# Side-chain changes in a minibinder against Arthrobacter RecX

One helical arginine stood out at the site on the Arthrobacter regulatory protein RecX, because it met both a hydrophobic and an acidic side chain of the starting 67-residue minibinder.

Target sequence: MASPQRELDQVANLGQRGWRDDDSAARVLEILAGLRQGGLIGPDAILEDMRSRGFSRADLARLRLLIRKTPAEAPTPR

Starting binder: SPEERRERRIARIARRQYEDASLDDLEDLLRDQRSKQRRGQGDPRKVRVHIRVLEELIAEKRAAEAA

Folding the sequences together gives this model.
Amino acid sequence: MASPQRELDQVANLGQRGWRDDDSAARVLEILAGLRQGGLIGPDAILEDMRSRGFSRADLARLRLLIRKTPAEAPTPR
Amino acid sequence: SPEERRERRIARIARRQYEDASLDDLEDLLRDQRSKQRRGQGDPRKVRVHIRVLEELIAEKRAAEAA
Repeated sequence: MASPQRELDQVANLGQRGWRDDDSAARVLEILAGLRQGGLIGPDAILEDMRSRGFSRADLARLRLLIRKTPAEAPTPR
Repeated sequence: SPEERRERRIARIARRQYEDASLDDLEDLLRDQRSKQRRGQGDPRKVRVHIRVLEELIAEKRAAEAA
């Protein structure tokens, strides 16, 4: 059974090392793309999970910008 | 100068990072960067350039909203 918890833990861990640098941002974008492609969790739920973990408003603002850069849906032609 | 080229690169990357942020988000990010600057955290050149970019973007968005 697929679960977003592992991926959410990875995003949180990278946020503690600074989502501000290029390497962390690229890794987070890959994880976010997978989460959104899987359809198990949406952007607001991801942000709320990080908020519940104690990330500051500034950190959430950074994550929101990264989420905006990920594809909204899986790359299925329609 | 090499230093000016490096700062322009940092500014370009920072502006691309922040350009789609809401005014509220930009203000939170600026407050955070200023706090880091006061505490001497992070790379001082990078922090200074990020503050300048955030201030510019905030001014631009406020001007657009006043129109």

That residue, target Arg62, lay against the binder's second helix, as did target Arg57, Ala58, Ala61 and Arg64. All structures and binding outcomes described here were predicted computationally, not measured. Each candidate was built from and compared with the best design so far, termed the template.

## I13K/K36M

I13K/K36M gave a far better predicted binder and became the template. In helix 1, binder Ile13 had lacked a stable contact, whereas Lys13 formed a salt bridge with target Asp22. In helix 2, Met36 packed against target Arg20, where Lys36 had brought two positive charges together. The new ion pair and the relief of repulsion may both have contributed.

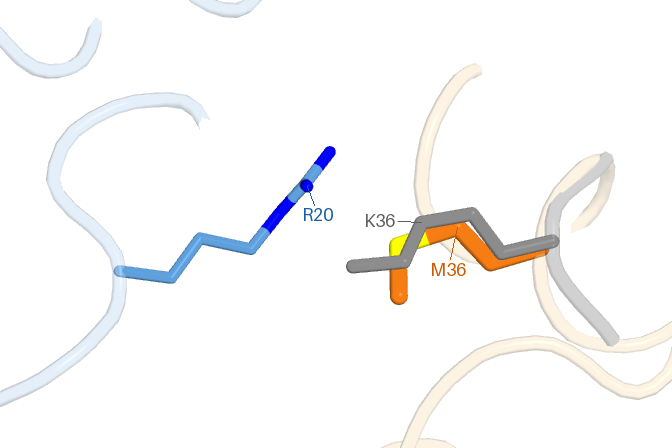
K36M beside target Arg20, with the old side chain in gray, the new one in orange and the target in blue. Dashes in these pictures mark polar contacts in a single prediction; the discussion ignores those that don't recur across predictions.

## D20N/L29F/D32N

Computed binding went down sharply with D20N/L29F/D32N. In the template, loop residue Asp20 made a backbone hydrogen bond to target Arg68, Leu29 rested on target Ala58, Ala61 and Arg62, and Asp32 paired with target Arg20 and Arg62. The candidate could not be placed reliably, possibly because of lost charge, added bulk or both.

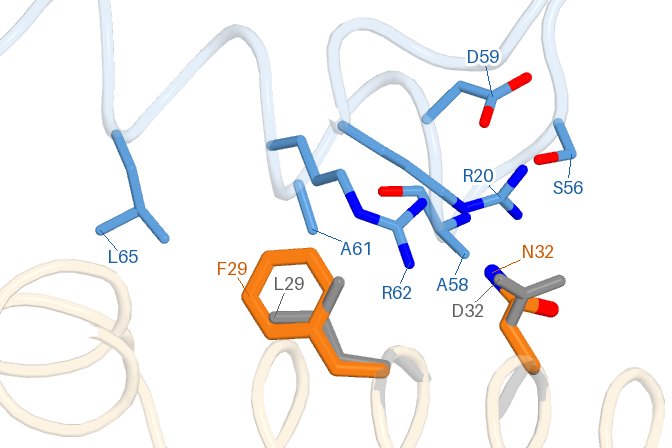
L29F/D32N with target Arg20, Ala58, Ala61 and Arg62.

## R16A

R16A left computed binding essentially unchanged and was not adopted. Neither arginine nor alanine at this helix 1 position engaged the target consistently.

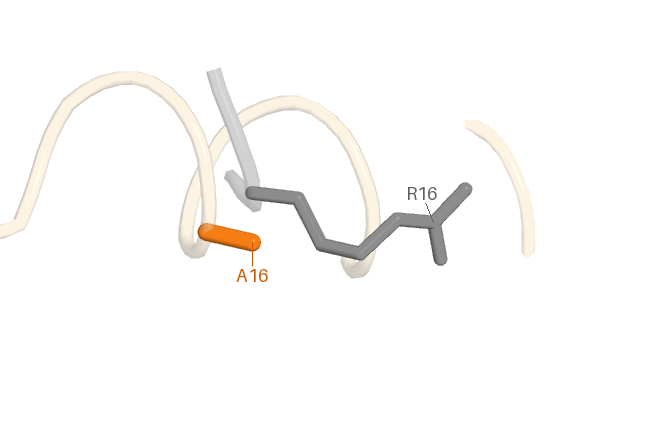
R16A, with no target residue near enough to be drawn.

## R62K

R62K was computed to be roughly neutral, and the template was kept. The binder's own Arg62, in helix 3, had no lasting contact with the target, and neither did the lysine.

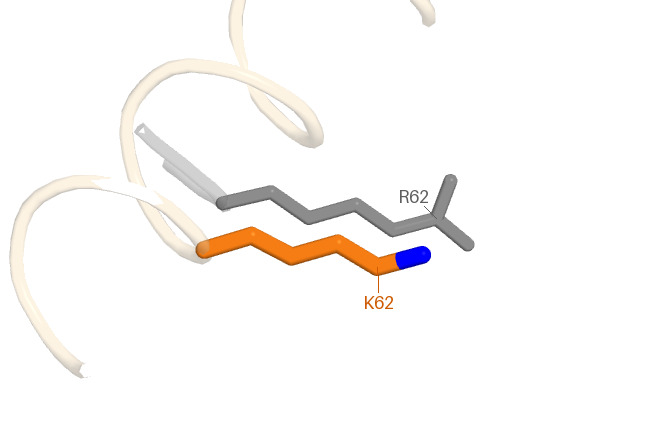
R62K in the binder, with no target residue within drawing range.

## Q17N/Y18L/Q33V

The modelled interface deteriorated markedly with Q17N/Y18L/Q33V. In the template, Gln17 grazed target Leu65 and Lys69, its helix 1 neighbor Tyr18 brushed Leu65, and Gln33 in helix 2 just reached target Arg62. Such light contacts did not explain why the candidate lacked a defined binding mode.

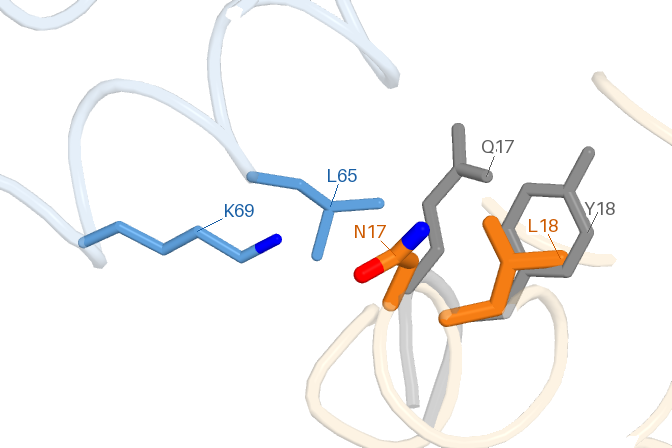
Q17N/Y18L with target Leu65 and Lys69.

## Q33G/M36L

The Q33G/M36L candidate was a much poorer predicted binder. Binder Gln33 had lightly touched target Arg62 and Met36 had lain against target Arg20, but their replacements could not be located with confidence. Glycine may have destabilized helix 2, or branched leucine may have fitted the arginine less well than flexible methionine.

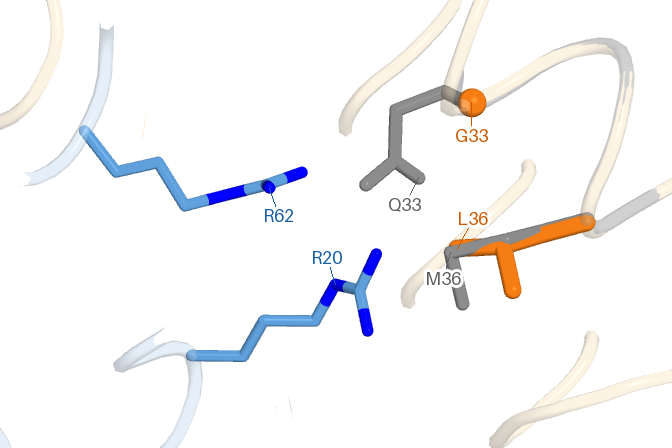
Q33G/M36L with target Arg20 and Arg62.

## Y18E/D20Q/D25W

Y18E/D20Q/D25W was computed to be strongly unfavorable. Binder Asp25, in helix 2, had packed against target Ala61 and Arg64 and formed a salt bridge with the latter, which tryptophan could not reproduce. The changes at Tyr18, near target Leu65, and Asp20, bonded to target Arg68, may also have contributed to the uncertain placement.

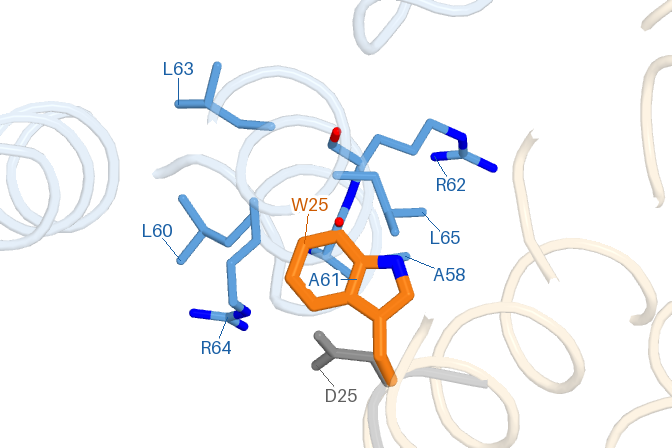
D25W with target residues including Ala61, Arg64 and Leu65.

## D28T

With D28T, computed binding stayed about level, and the template was retained. Binder Asp28, in helix 2, had packed against target Arg57 and formed a salt bridge with it. Thr28 hydrogen-bonded to that arginine and packed against both it and Ala58, while binder Arg16 gained a backbone hydrogen bond to target Lys69. These contacts plausibly offset the lost ion pair.

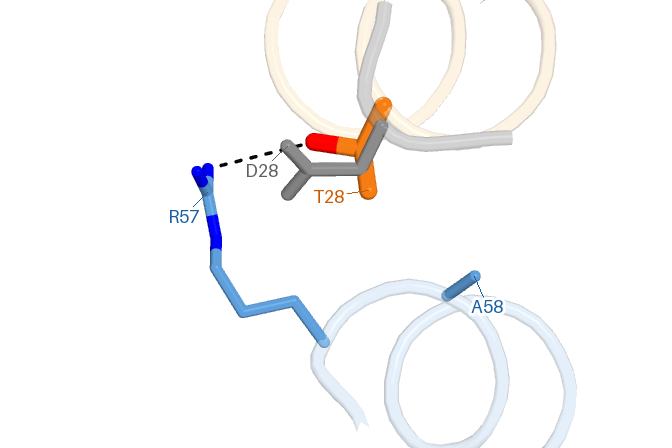
D28T with target Arg57 and Ala58.

## D20Y/L29W/R31E

D20Y/L29W/R31E produced a far poorer predicted binder. Binder Arg31 had sat close to target Arg57, so glutamate could in principle have relieved repulsion, yet no dependable complex emerged. Tryptophan may have been too large for the place of Leu29 against target Ala58, Ala61 and Arg62, or Tyr20 may have disturbed the loop near target Arg68.

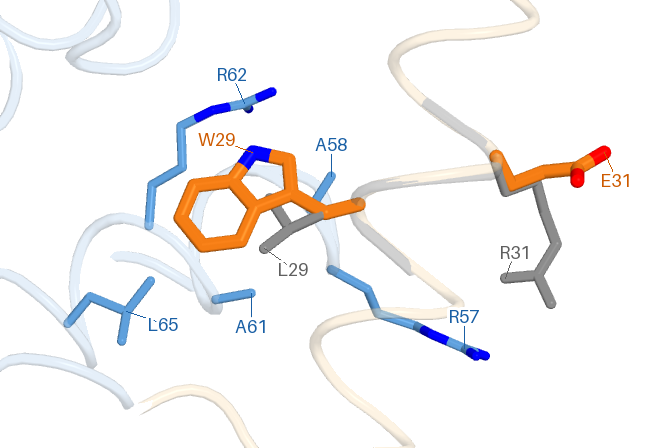
L29W/R31E with target Arg57, Ala58, Ala61 and Arg62.

## L29S/D32M

Under L29S/D32M, the modelled interface deteriorated severely, leaving the binder's position unresolved. Serine offered little of the nonpolar surface that Leu29 had presented to the target helix, and methionine could not replace the salt bridges from Asp32 to target Arg20 and Arg62. Either loss could have been responsible.

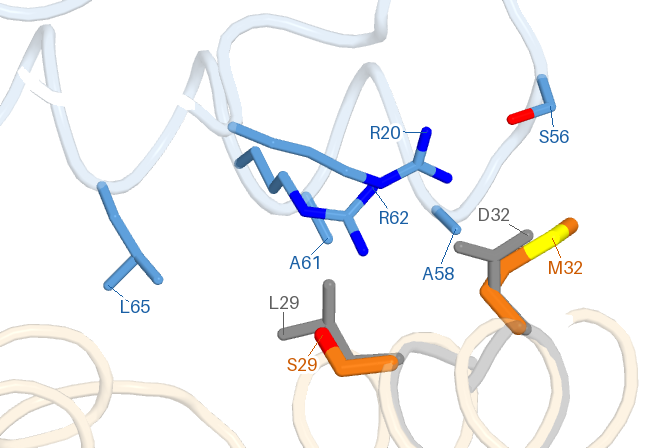
L29S/D32M with target Arg20, Ala58, Ala61 and Arg62.

## Q17R

Computed binding went up with Q17R, and the change was carried forward. Binder Gln17 had only skimmed target Leu65 and Lys69, whereas Arg17 formed a salt bridge with target Asp22. The gain probably came from a longer, positively charged side chain reaching this acidic residue.

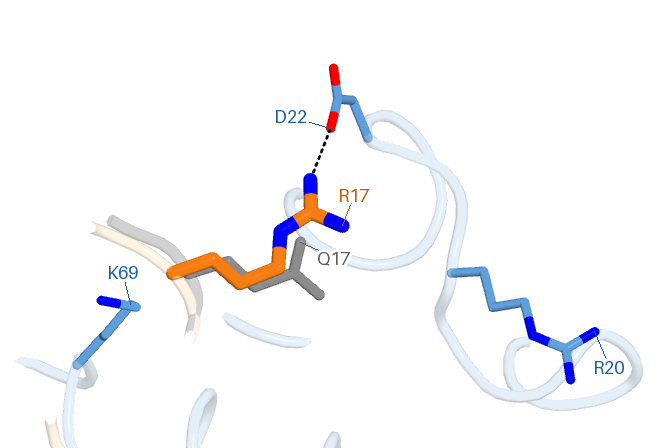
Q17R with target Arg20, Asp22 and Lys69.

## D25S

D25S was computed to be highly unfavorable. Binder Asp25 had contacted target Ala61 and paired with target Arg64, and the serine candidate had no reliable placement. This single change showed that the prediction was sensitive to position 25, most likely through its salt bridge.

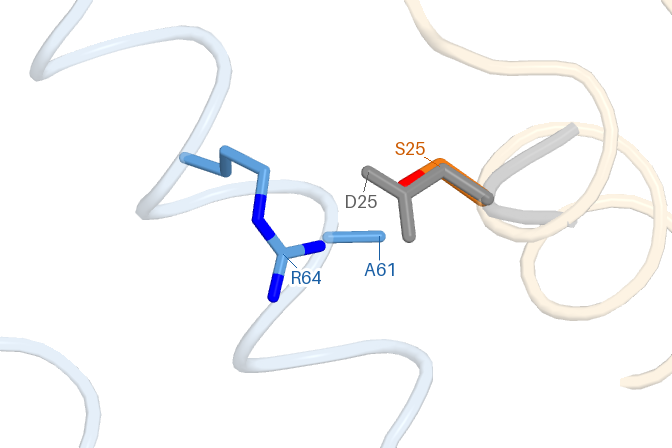
D25S with target Ala61 and Arg64.

## R17K/L29G

R17K/L29G sent computed binding steeply down, with no well-defined complex. Lysine kept the charge with which binder Arg17 had engaged target Asp22, but glycine removed the side chain lying on target Ala58, Ala61 and Arg62. Loss of Leu29 seemed the likelier cause, although the changes were not separated.

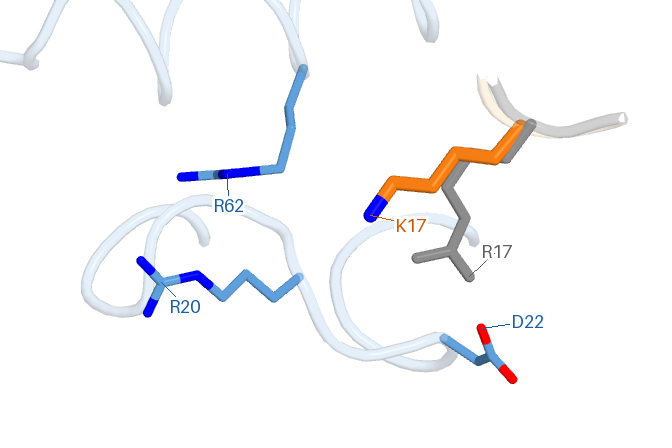
R17K with target Arg20, Asp22 and Arg62.

## A21G/D24E/L29I

The modelled interface improved with A21G/D24E/L29I, which became the template. Binder Ile29 kept the packing against target Ala61 and Arg62 but not Ala58. Gly21 in the loop retained little of alanine's contact with target Leu65, and position 24 in helix 2 had no stable contact before or after.

Elsewhere, binder Tyr18 settled against target Leu65, while target Lys69 gained a backbone hydrogen bond with binder Arg16 and a salt bridge with binder Asp20. A small repositioning of helix 1 and the loop could explain the gain, but no single change could be credited.

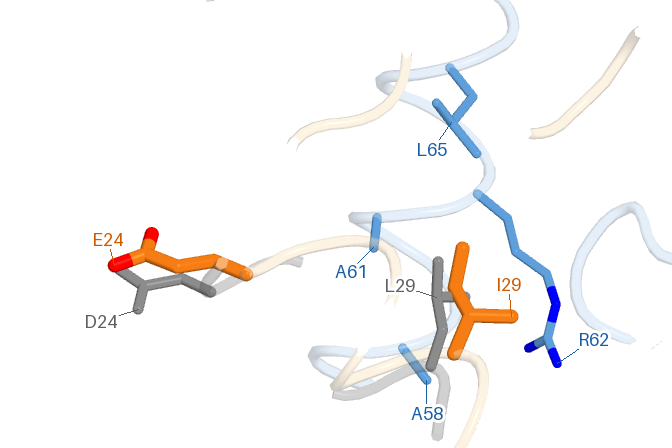
D24E/L29I with target Ala58, Ala61, Arg62 and Leu65.

## K13E/Y18G/D32F

The K13E/Y18G/D32F candidate was a far poorer predicted binder, with an uncertain orientation. The changes reversed the charge facing target Asp22, removed the ring resting on target Leu65 and eliminated the carboxylate paired with target Arg62. Each was a plausible cause.

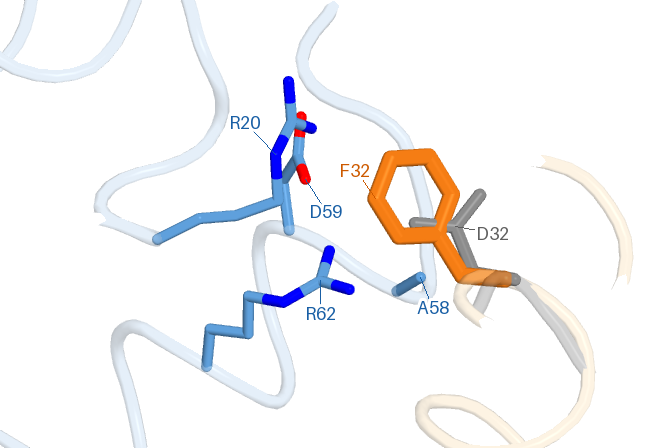
D32F with target Arg20, Ala58, Asp59 and Arg62.

## R16W/D32L

For R16W/D32L, computed binding went down substantially, and the new contacts could not be assigned. Binder Arg16 had made a backbone hydrogen bond to target Lys69. Binder Asp32 had paired with target Arg62 while lying near the like-charged Asp59. Any relief of that repulsion was apparently outweighed by the lost salt bridge, the bulky tryptophan or both.

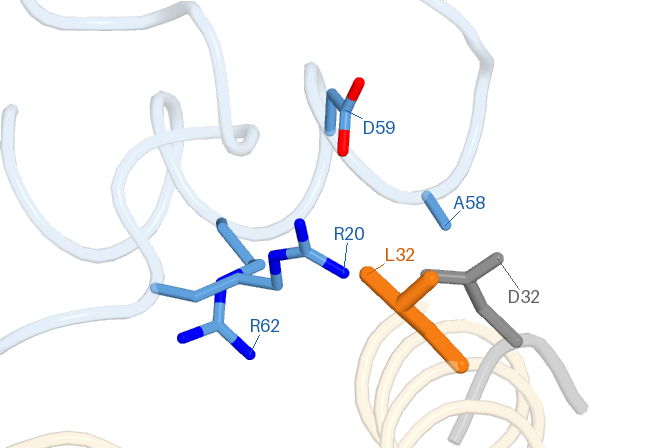
D32L with target Arg20, Ala58, Asp59 and Arg62.

## D25K/D28M/D32E

D25K/D28M/D32E made the modelled interface deteriorate greatly, and no trustworthy arrangement remained. These binder aspartates had paired with target Arg64, Arg57 and Arg62, respectively. Given the D25S result, a lysine facing Arg64 was a likely cause, although the neutral Met28 and longer Glu32 could not be excluded.

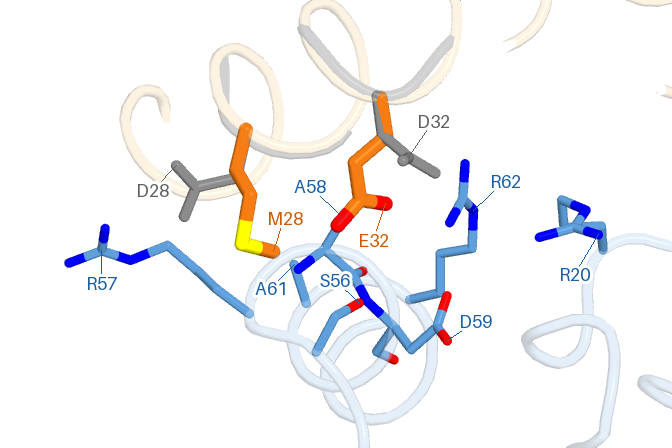
D28M/D32E with target Arg20, Arg57, Ala58 and Arg62.

## Final design and preferences of the site

The best design carried I13K/Q17R/A21G/D24E/L29I/K36M. It was a far better predicted binder than the starting design, and its interface was modelled with confidence.

Final binder: SPEERRERRIARKARRRYEDGSLEDLEDILRDQRSMQRRGQGDPRKVRVHIRVLEELIAEKRAAEAA

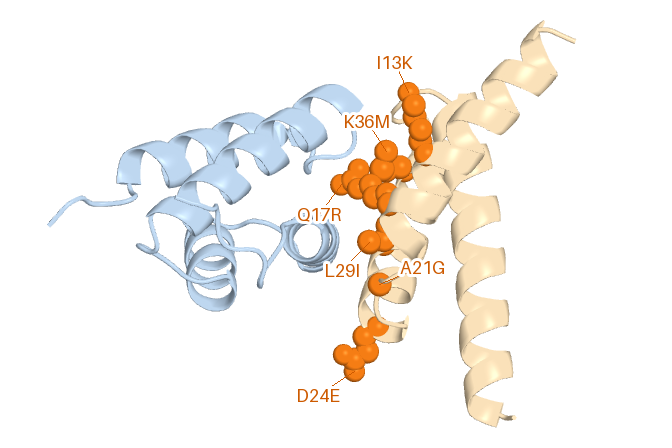
The whole final complex, with the target in pale blue, the binder in pale orange and side chains that differ from the start as orange spheres.

The predictions favored an acidic face on binder helix 2, with Asp25, Asp28 and Asp32 opposite target Arg64, Arg57 and Arg62. The evidence was clearest for Asp25. Position 28 tolerated threonine, and Asp32 was replaced only in combinations, all of which fared badly. On the same helix, a medium-sized aliphatic residue at position 29 covered target Ala61 and Arg62, Gln33 hydrogen-bonded to that arginine, and neutral Met36 lay against target Arg20.

On helix 1, the predictions favored positive side chains. Lys13 paired with target Asp22, while Arg17, initially also a partner of Asp22, finally hydrogen-bonded to the backbone of target Trp19 and Arg20. The ring of binder Tyr18 covered target Leu65, and binder Arg16 and Asp20 supplied polar contacts at target Arg68 and Lys69.

The computed outcomes argued against removing the acid at position 25. Less directly, since the evidence came from combined changes, they also argued against replacing Asp32, placing aromatic or very small residues at position 29, and putting like charges opposite target Asp22 or Arg64.